# Tuning an antibody Fv against an Alba-like protein

The target was the DNA/RNA-binding protein Alba-like domain-containing protein from Fervidicoccus fontis.

Target sequence: MSEQLAETIIVSNKDVSEYALRVIVALRNITENEVVVIKGRGDFIEKAIDVYNEVKARMGDSIKLVSVNIGTEKAGRRYFPTIEIKLTYSA

Starting Fv, numbered sequentially along each chain: VH: DVKLVESGGGLVKLGGSLKLSCAASGFSLSGDLMSWVRQTPEKRLELVATILADPGLTYHPDTMKGRFTISRDNAKNTLYLQMSSLKSEDTALYYCARFWVLGGKFSSYWGQGTTLTVSS VL: DVVMTQTPLSLPVSLGDPASISCRSSQSLVFGSSNNLLHWYLQKPGQSPKLLIYKASNRASGVPDKFSGSGSGTDFTLKISRVEAEDQGVYFCSQDKSVNITFGGGTKLEIK

The predicted pose of the binder on its target:
Amino acid sequence: MSEQLAETIIVSNKDVSEYALRVIVALRNITENEVVVIKGRGDFIEKAIDVYNEVKARMGDSIKLVSVNIGTEKAGRRYFPTIEIKLTYSA
Amino acid sequence: DVKLVESGGGLVKLGGSLKLSCAASGFSLSGDLMSWVRQTPEKRLELVATILADPGLTYHPDTMKGRFTISRDNAKNTLYLQMSSLKSEDTALYYCARFWVLGGKFSSYWGQGTTLTVSS
Amino acid sequence: DVVMTQTPLSLPVSLGDPASISCRSSQSLVFGSSNNLLHWYLQKPGQSPKLLIYKASNRASGVPDKFSGSGSGTDFTLKISRVEAEDQGVYFCSQDKSVNITFGGGTKLEIK
């Protein structure tokens, strides 16, 4: 599977609605074989899921959930859990 | 044809409120990303607010938050901008604009604009 | 926020001469593998902005081929091969890679 990353939206302190809008706009600009990633780290993991749910609620069957990757990321001397939610446009 | 007609501008004193309207025809607001963009007297263009479709997702730049609210009425195919706590720097020509991508092609359409003047 | 810096601010040009306008963004406008989410508008006197070039190099519908766009990443150029009186107005670059769409300061093109 030859997937190319178009953009990663890193969820932090902005509103869920703003991140959802960023994701939807990105999805409208992708080409075939491109994906958009919603990423959350630490305290922002729940919010990353909220962003995905908001995007899914608005776009429904127009998007495809490609994968969800759970992991750990080092930032400075600390380790944080992460989530990466990969989406594409399913026309 | 796409047509956007702004209205509701005028003279308002500092701290006042005003609601702008944008009547759309030739397309349905329910599926589209719509924005208010203003042009200052110095001719600079600034995004004021954006709304996406049903149900509306909205975005306001940090400088506009709390004072300006974008909304729409799908039955009237009309976009609104509610403005409050107006400041002198809000004096501008306010455009309603549609931005969309179809088949990889980006397009935009801007109305004629409506002028807001904020006086002391 | 993505800051758009446009030069020159004023561009007097003799009729029939070429013109060139520069736009620089504070962040890369690359989206996906090769697209640049940078657009050019012309605002003629007394009119609203009209799209000329989208995604750095694509002419909008009905735009003559004397207008061409180039550049990638953070540096972009709009060229006009032969300036005519109808090309006068203010040219803006704009990015919509971020939700906070931002615009360059504009370039006023005038026949001298």
């Amino acid at each position: 599977m030859s997937e190319q990353l178009a953009e990663t939206i890193i969820v932090s302190n902005k509103d869920v609605s703003e991140y959802a809008l960023r994701v939807i706009v990105a999805l409208r600009n992708i080409t075939e074989n491109e994906v958009v990633v919603i990423k959350g780290r630490g305290d922002f993991i729940e919010k990353a899921i909220d962003v995905y749910n908001e995007v899914k609620a608005r776009m429904g069957d127009s998007i495809k959930l490609v994968s969800v990757n759970i992991g750990t990321e080092k930032a400075g001397r600390r380790y944080f859990p992460t989530i990466e939610i990969k989406l594409t446009y399913s026309a | 044809d796409v047509k956007l007609v702004e209205s509701g501008g005028g003279l308002v004193k500092l701290g006042g409120s005003l609601k702008l309207s944008c009547a759309a025809s030739g397309f349905s607001l329910s599926g589209d990303l719509m924005s208010w963009v203003r042009q200052t007297p110095e001719k600079r263009l600034e995004l004021v607010a954006t709304i996406l479709a049903d149900p509306g997702l909205t975005y306001h730049p940090d400088t506009m938050k709390g004072r300006f609210t974008i909304s729409r009425d799908n039955a009237k195919n009309t976009l609104y901008l509610q403005m409050s706590s107006l400041k002198s720097e809000d004096t501008a020509l306010y455009y309603c604009a549609r931005f969309w991508v179809l088949g990889g092609k980006f397009s935009s359409y801007w109305g004629q604009g409506t002028t807001l003047t904020v006086s002391s | 926020d993505v800051v758009m810096t446009q030069t020159p601010l004023s561009l007097p040009v003799s009729l029939g001469d070429p013109a060139s306008i520069s736009c620089r963004s504070s962040q890369s406008l690359v989206f996906g593998s090769s697209n640049n989410l940078l657009h050019w508008y012309l605002q003629k006197p007394g009119q609203s902005p009209k799209l000329l070039i989208y995604k750095a190099s694509n002419r909008a519908s009905g735009v003559p081929d004397k207008f061409s766009g180039s550049g990638s990443g953070t540096d972009f150029t709009l060229k006009i091969s032969r300036v005519e009186a109808e090309d006068q107005g203010v040219y803006f670059c704009s990015q919509d890679k971020s939700v906070n769409i931002t615009f360059g300061g504009g370039t006023k093109l005038e026949i001298k």

All structures and outcomes described here were predicted by computation, and none was measured in an experiment.

## CDR-L1 and the target's N-terminus

The first trial made two light-chain replacements, L:Gly32Ser and L:Ser33Lys (H: and L: mark the antibody's chains, and unprefixed residues belong to the target). L:Gly32 had formed a backbone-to-backbone hydrogen bond with Ala6, and L:Ser33 a backbone hydrogen bond to Glu34. The variant underperformed the starting design in silico, so the start remained the baseline, the best design so far. L:Ser32 kept the Ala6 bond, rested against that residue and bonded to Glu34, while L:Lys33 made no lasting contact. The pair may have shifted the loop, moving position 33 off the target.

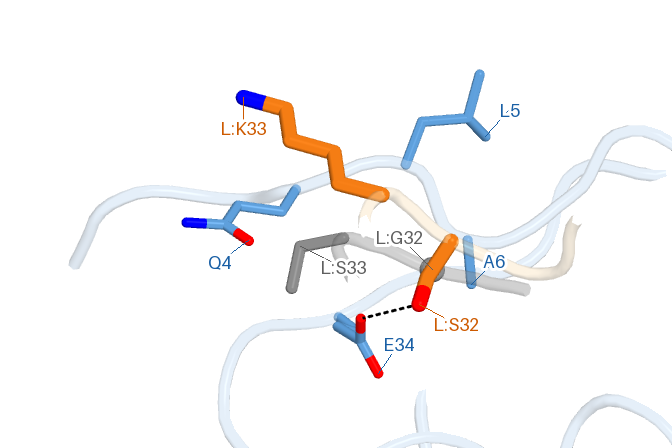
L:Gly32Ser and L:Ser33Lys near Gln4, Leu5, Ala6 and Glu34, with old side chains in gray, new ones in orange and target residues in blue. Here and below, any dashes link polar atoms that lie close in one sampled model; the description keeps to bonds found in a majority of the models.

## CDR-H2, CDR-L3 and the helical face

The second trial combined H:Leu57Lys, H:Tyr59Val and L:Gly32Leu. In CDR-H2, H:Leu57 had nestled among the helical residues Ser17, Ala20, Leu21, Glu54 and Arg58, and H:Tyr59 had leaned on Glu18. L:Gly32 held the backbone bond to Ala6. Predicted affinity was far lower, and the Fv could not be placed reliably on the target. A charge in the leucine's partly hydrophobic niche was a plausible cause, although the shorter valine or the added bulk in CDR-L1 could also have contributed.

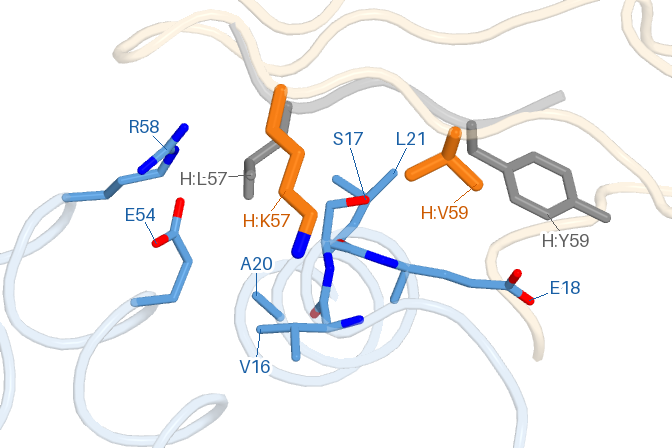
H:Leu57Lys and H:Tyr59Val overlaid on the baseline pose, with Ser17, Glu18, Ala20, Leu21, Glu54 and Arg58.

Next came H:Gly56Phe and H:Tyr59His, replacing a glycine that only grazed Arg58 and the tyrosine beside Glu18. The modelled interaction became much weaker, with no dependable binding geometry. Glycine allows turn conformations that strain other residues, so phenylalanine may have distorted CDR-H2, while histidine offered Glu18 a smaller ring.

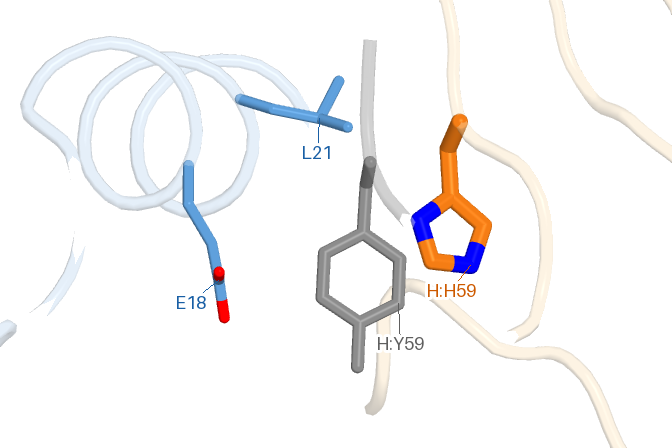
H:Tyr59His beside Glu18 and Leu21.

The fourth trial introduced H:Leu52Arg and L:Val99Lys. H:Leu52 had touched Leu21 and Ile24, and L:Val99, in CDR-L3, had touched Leu21 and Arg22. This design underperformed badly in silico, and its position on the target was uncertain. Both replacements brought positive charge to a greasy stretch of helix, where shedding water would probably be costly, and Arg22 may also have repelled the lysine.

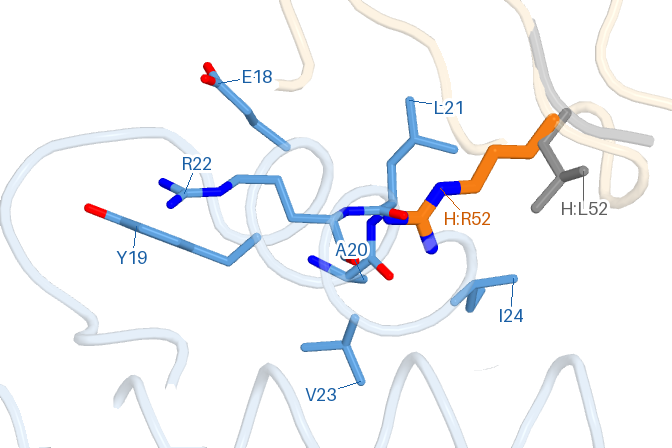
H:Leu52Arg overlaid on the baseline pose, near Leu21, Arg22 and Ile24.

The same two residues flanking Leu21 were then changed by H:Leu52Met and L:Val99Glu. Predicted affinity was lower than the baseline's. H:Met52 preserved the contacts with Leu21 and Ile24, as a flexible hydrophobic side chain might, but L:Glu99 found no steady partner, even with Arg22 nearby. Losing the valine's nonpolar contact seemed the likelier cause.

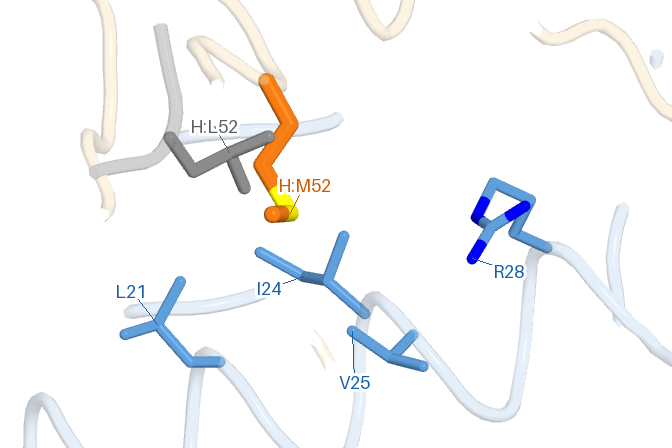
H:Leu52Met with Leu21, Ile24, Val25 and Arg28.

The sixth trial paired H:Leu102Gly in CDR-H3 with L:Ser98Asp in CDR-L3. Neither original residue had touched the target consistently. The variant outperformed the baseline in silico and took its place, carrying both replacements forward. L:Asp98 formed a salt bridge with Arg22, while H:Gly102 stayed out of contact. The bridge was the natural explanation, since it engaged the arginine without sacrificing L:Val99, but the glycine could have helped by changing the flexibility of its loop.

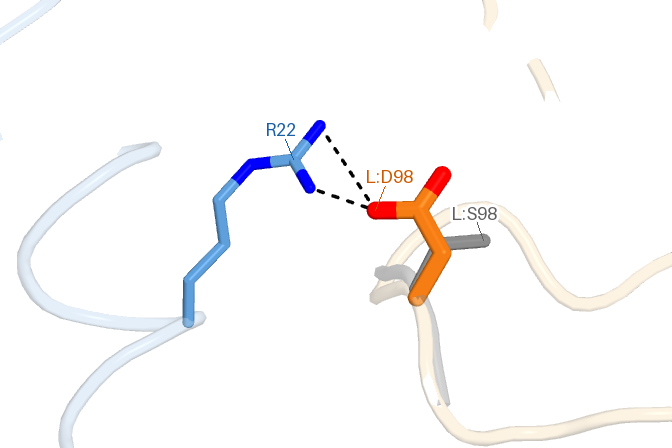
L:Ser98Asp next to Arg22.

## The loops around Val25, Arg28 and Asn29

In the seventh trial, H:Leu33Trp was joined by L:Leu37His. H:Leu33, in CDR-H1, had brushed Leu21, Val25 and Arg28, and L:Leu37, in CDR-L1, had lain against Asn29. Predicted affinity fell sharply, and no trustworthy arrangement of the complex emerged. Light contact need not mean spare room: tryptophan may have crowded the helix, and histidine may have fitted less well against Asn29.

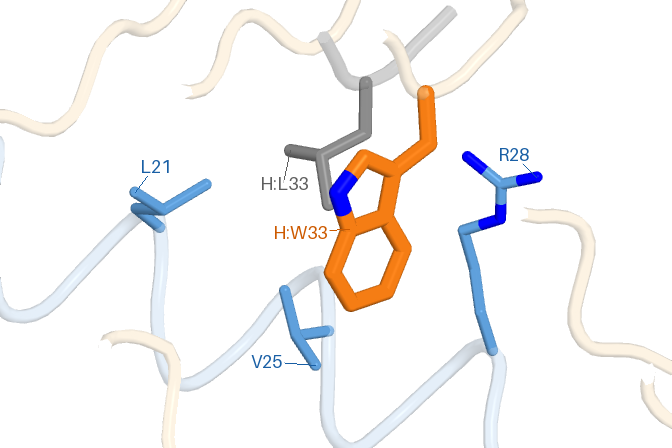
H:Leu33Trp facing Leu21, Val25 and Arg28.

The eighth trial combined H:Pro55Ala with L:Ser33Lys. H:Pro55 had rested on Arg58 and made a backbone hydrogen bond to it, while L:Ser33, in the current baseline, only skimmed Gln4 and Glu34. The modelled interaction got stronger, and both replacements entered the baseline. H:Ala55 retained the proline's contacts. L:Lys33 lay along Gln4 and made a backbone hydrogen bond to Glu34, so its longer side chain may have steadied the loop. The same lysine had been disengaged beside L:Ser32 in the first trial, suggesting that its value depended on context. Its effect here could not be separated from the alanine's.

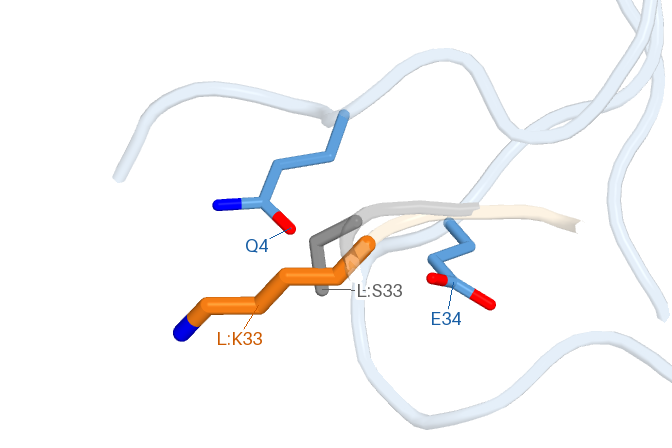
L:Ser33Lys with Gln4 and Glu34.

H:Leu33Ile and L:Phe31Tyr followed. H:Leu33 by now sat against Val25, and L:Phe31 occupied a pocket lined by Ala6, Glu7, Ala26, Asn29 and Ile30. The result underperformed the baseline by a wide margin in silico. H:Ile33 touched Arg28 instead of Val25, and L:Tyr31 kept the pocket contacts while adding a hydrogen bond to the Ala26 backbone. Elsewhere, H:Asp32 gained a salt bridge with Arg28, and H:Trp100 gained contact with Val25 and a backbone hydrogen bond to Arg28. These gains did not explain the outcome, though a buried hydroxyl or isoleucine's different branching might have carried a hidden cost.

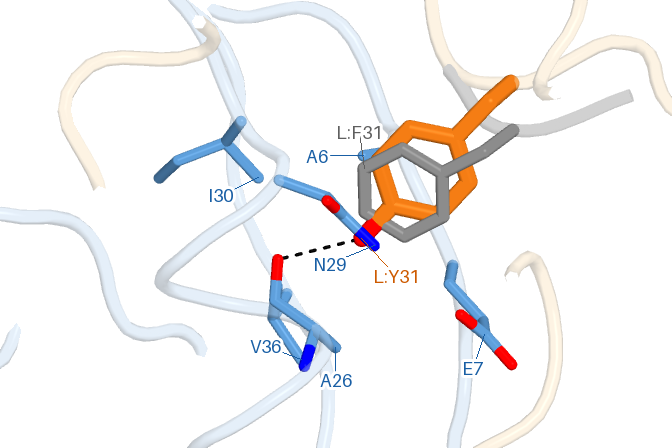
L:Phe31Tyr among Ala6, Glu7, Ala26, Asn29 and Ile30.

The tenth trial made the replacements H:Asp32Arg, H:Leu33Asn and H:Val101Met. The old residues had, respectively, grazed Arg28, pressed on Val25 and met Asn29. The modelled interaction weakened greatly, leaving the Fv's placement in doubt. Arginine could have repelled Arg28, and asparagine would have set a polar group against Val25, but neither effect was isolated from that of the longer methionine.

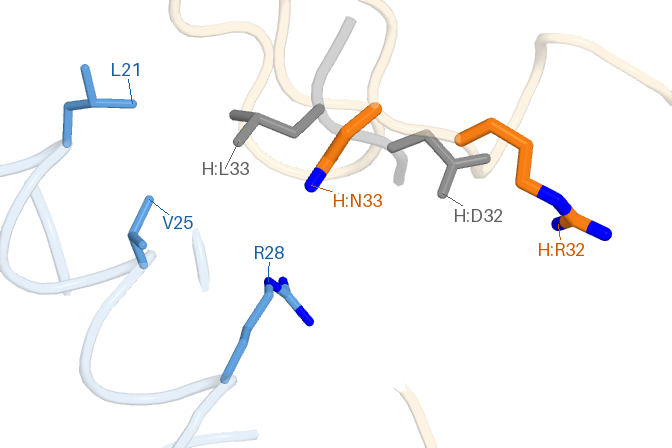
H:Leu33Asn and H:Asp32Arg near Leu21, Val25 and Arg28.

## The CDR-L1 pocket and the heavy-chain contacts

The eleventh trial brought together H:Leu52Trp, H:Tyr59Lys and L:Phe31Tyr. In the baseline, H:Leu52 touched Ile24, H:Tyr59 touched Glu18, and L:Phe31 filled its pocket between Ala6 and Ile30. Predicted affinity was again far lower, and the complex had no well-defined geometry. Tryptophan may have been too large beside Ile24, and any attraction between lysine and Glu18 did not rescue the design. The tyrosine at L:31 had now appeared in two poor variants, though never alone.

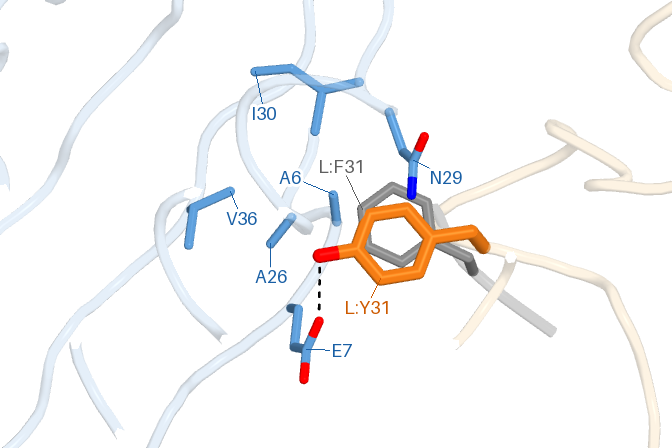
L:Phe31Tyr and the surrounding Ala6, Glu7, Ala26, Asn29 and Ile30.

H:Tyr59Trp and L:Val99Asp were tried next, altering the ring against Glu18 and the valine against Leu21 and Arg22. In silico, the variant underperformed severely. H:Trp59 still met Glu18, but H:Leu57 lost touch with Glu54. L:Asp99 contacted only Arg22 and formed no salt bridge. An unpaired charge next to L:Asp98 and the hydrophobic Leu21 was plausibly unfavorable, although the larger ring might also have nudged CDR-H2.

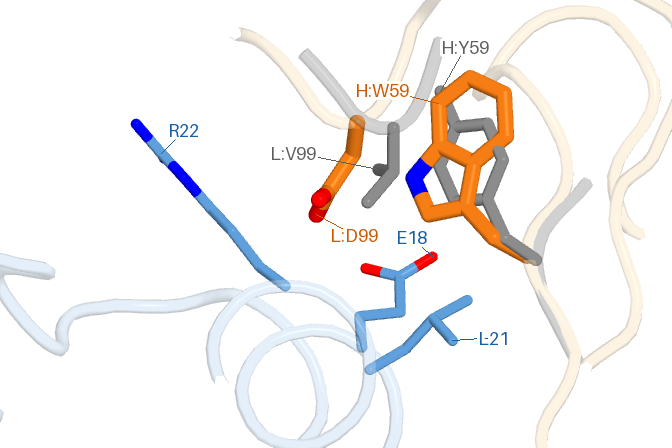
L:Val99Asp and H:Tyr59Trp with Glu18, Leu21 and Arg22.

The thirteenth trial combined H:Ala55Asp, at the residue that touched and hydrogen-bonded to Arg58, with L:Phe31Trp in the pocket. The modelled interaction was much weaker. H:Asp55 stayed against Arg58 but traded the backbone bond for a salt bridge, and L:Trp31 kept the pocket contacts except Ile30. H:Leu52 lost Ile24, and L:Lys33 lost its bond to Glu34. Meanwhile H:Asp32 and H:Trp100 gained the same contacts as in the ninth trial. The recurring pattern suggested that enlarging the ring at L:31 might shift the whole Fv into a poorer fit, for which new salt bridges did not compensate.

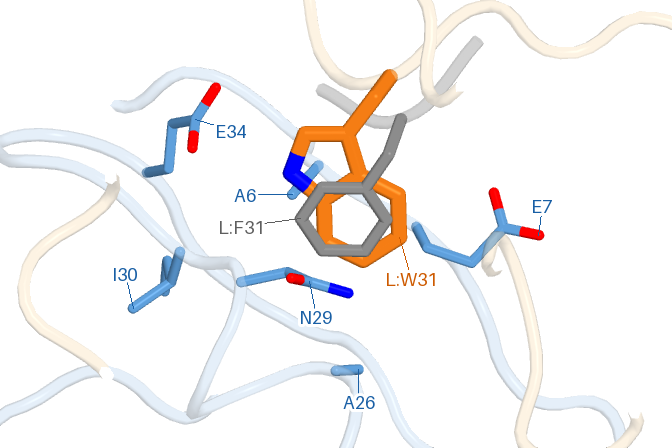
L:Phe31Trp with Ala6, Glu7, Ala26, Asn29, Ile30 and Glu34.

The fourteenth trial tested H:Val101Gln, L:Phe31Val and L:Val99Glu. H:Val101 had touched Asn29, L:Phe31 had filled the pocket, and L:Val99 had met Leu21 and Arg22. Predicted affinity dropped steeply, and no binding mode could be assigned with confidence. A valine at L:31 would probably have left the pocket partly empty, while the other replacements turned nonpolar contacts into polar or charged ones.

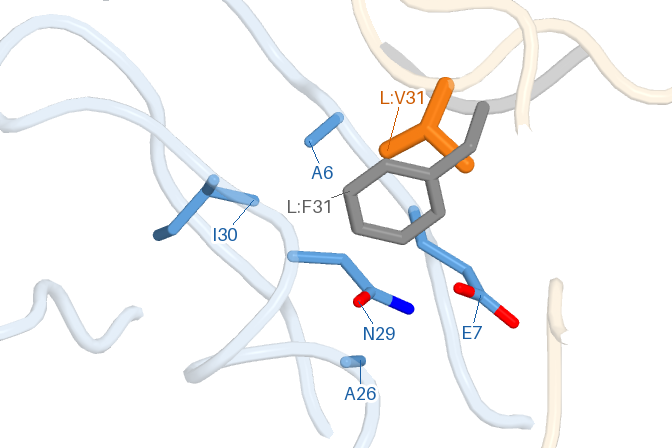
L:Phe31Val near Ala6, Glu7, Ala26, Asn29 and Ile30.

The fifteenth trial comprised H:Ser30Asn in CDR-H1, and H:Val101Ile and H:Gly104Thr in CDR-H3. Of the old residues, only H:Val101 had a steady contact, with Asn29. Predicted affinity was higher, and all three replacements passed into the baseline. H:Ile101 reached Arg28 as well as Asn29, H:Thr104 brushed Thr31, and H:Asn30 remained clear of the target. In addition, H:Gly103 formed a backbone-to-backbone hydrogen bond with Arg28, L:Lys55 bonded to Asn29, and H:Leu52 regained Leu21. Isoleucine's extra carbon may have helped seat CDR-H3 against the end of the helix, but the credit belonged to the set.

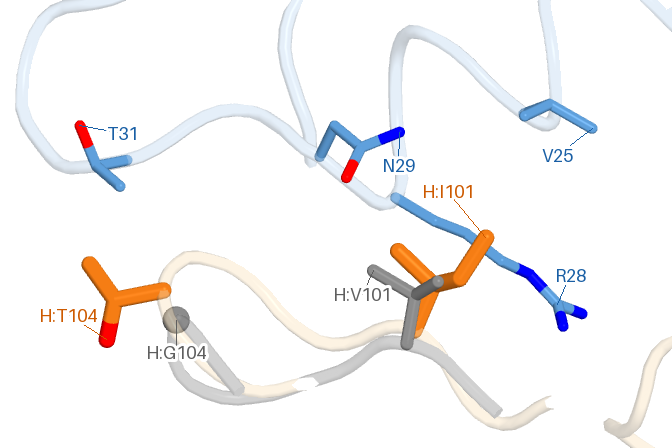
H:Val101Ile and H:Gly104Thr with Val25, Arg28, Asn29 and Thr31.

The sixteenth trial made L:Phe31Ser and L:Gly32Ser, changing the pocket ring and the glycine bonded to Ala6. This variant heavily underperformed the baseline in silico. L:Ser31 merely grazed Ala6, and L:Ser32 had no lasting contact. The bonds from L:Lys33 to Glu34 and from L:Lys55 to Asn29 disappeared, as did the contact of H:Ile101 with Arg28. Because L:Ser32 had kept the Ala6 bond in the first trial, removal of the ring was the likelier reason that the loop let go.

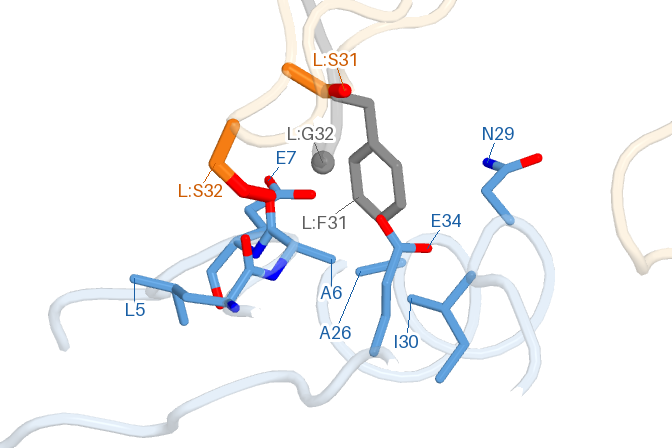
L:Phe31Ser and L:Gly32Ser near Ala6, Glu7, Ala26, Asn29, Ile30 and Glu34.

## The interface as a whole

The best design was that of the fifteenth trial, carrying H:Ser30Asn, H:Pro55Ala, H:Val101Ile, H:Leu102Gly, H:Gly104Thr, L:Ser33Lys and L:Ser98Asp. Its predicted affinity was far higher than that of the start, and its interface was modelled with confidence.

Final Fv: VH: DVKLVESGGGLVKLGGSLKLSCAASGFSLNGDLMSWVRQTPEKRLELVATILADAGLTYHPDTMKGRFTISRDNAKNTLYLQMSSLKSEDTALYYCARFWIGGTKFSSYWGQGTTLTVSS VL: DVVMTQTPLSLPVSLGDPASISCRSSQSLVFGKSNNLLHWYLQKPGQSPKLLIYKASNRASGVPDKFSGSGSGTDFTLKISRVEAEDQGVYFCSQDKDVNITFGGGTKLEIK

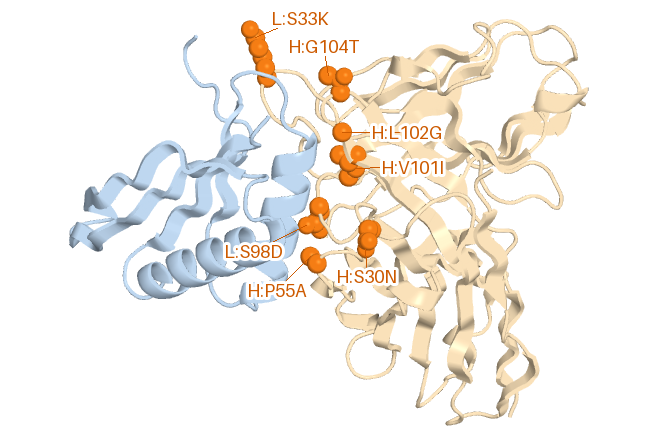
The final complex, with the target in pale blue, the Fv in pale orange and side chains that differ from the start as orange spheres.

The predictions favored a nonpolar core against the target's helical face: H:Leu52 on Leu21 and Ile24, H:Leu33 on Val25, H:Leu57 between Ser17 and Arg58, and L:Val99 against Arg22. They also favored H:Tyr59 over Glu18, and H:Ile101 and L:Leu37 around Asn29. The pocket bounded by Ala6, Ala26 and Ile30 appeared to suit phenylalanine at L:31, with glycine beside it to bond with Ala6, since every variant with a larger or smaller residue there fared much worse.

Around that core, the favored designs placed an acid at L:98 for Arg22, lysine at L:33 along Gln4 and a small residue at H:55, and made backbone hydrogen bonds to Arg28, Glu34 and Arg58. Although replacements were always tested in combination, the predictions argued against charges at H:52, H:57 and L:99, against bulky rings at H:33, H:52 and H:56, and against trading an established nonpolar contact for a possible salt bridge.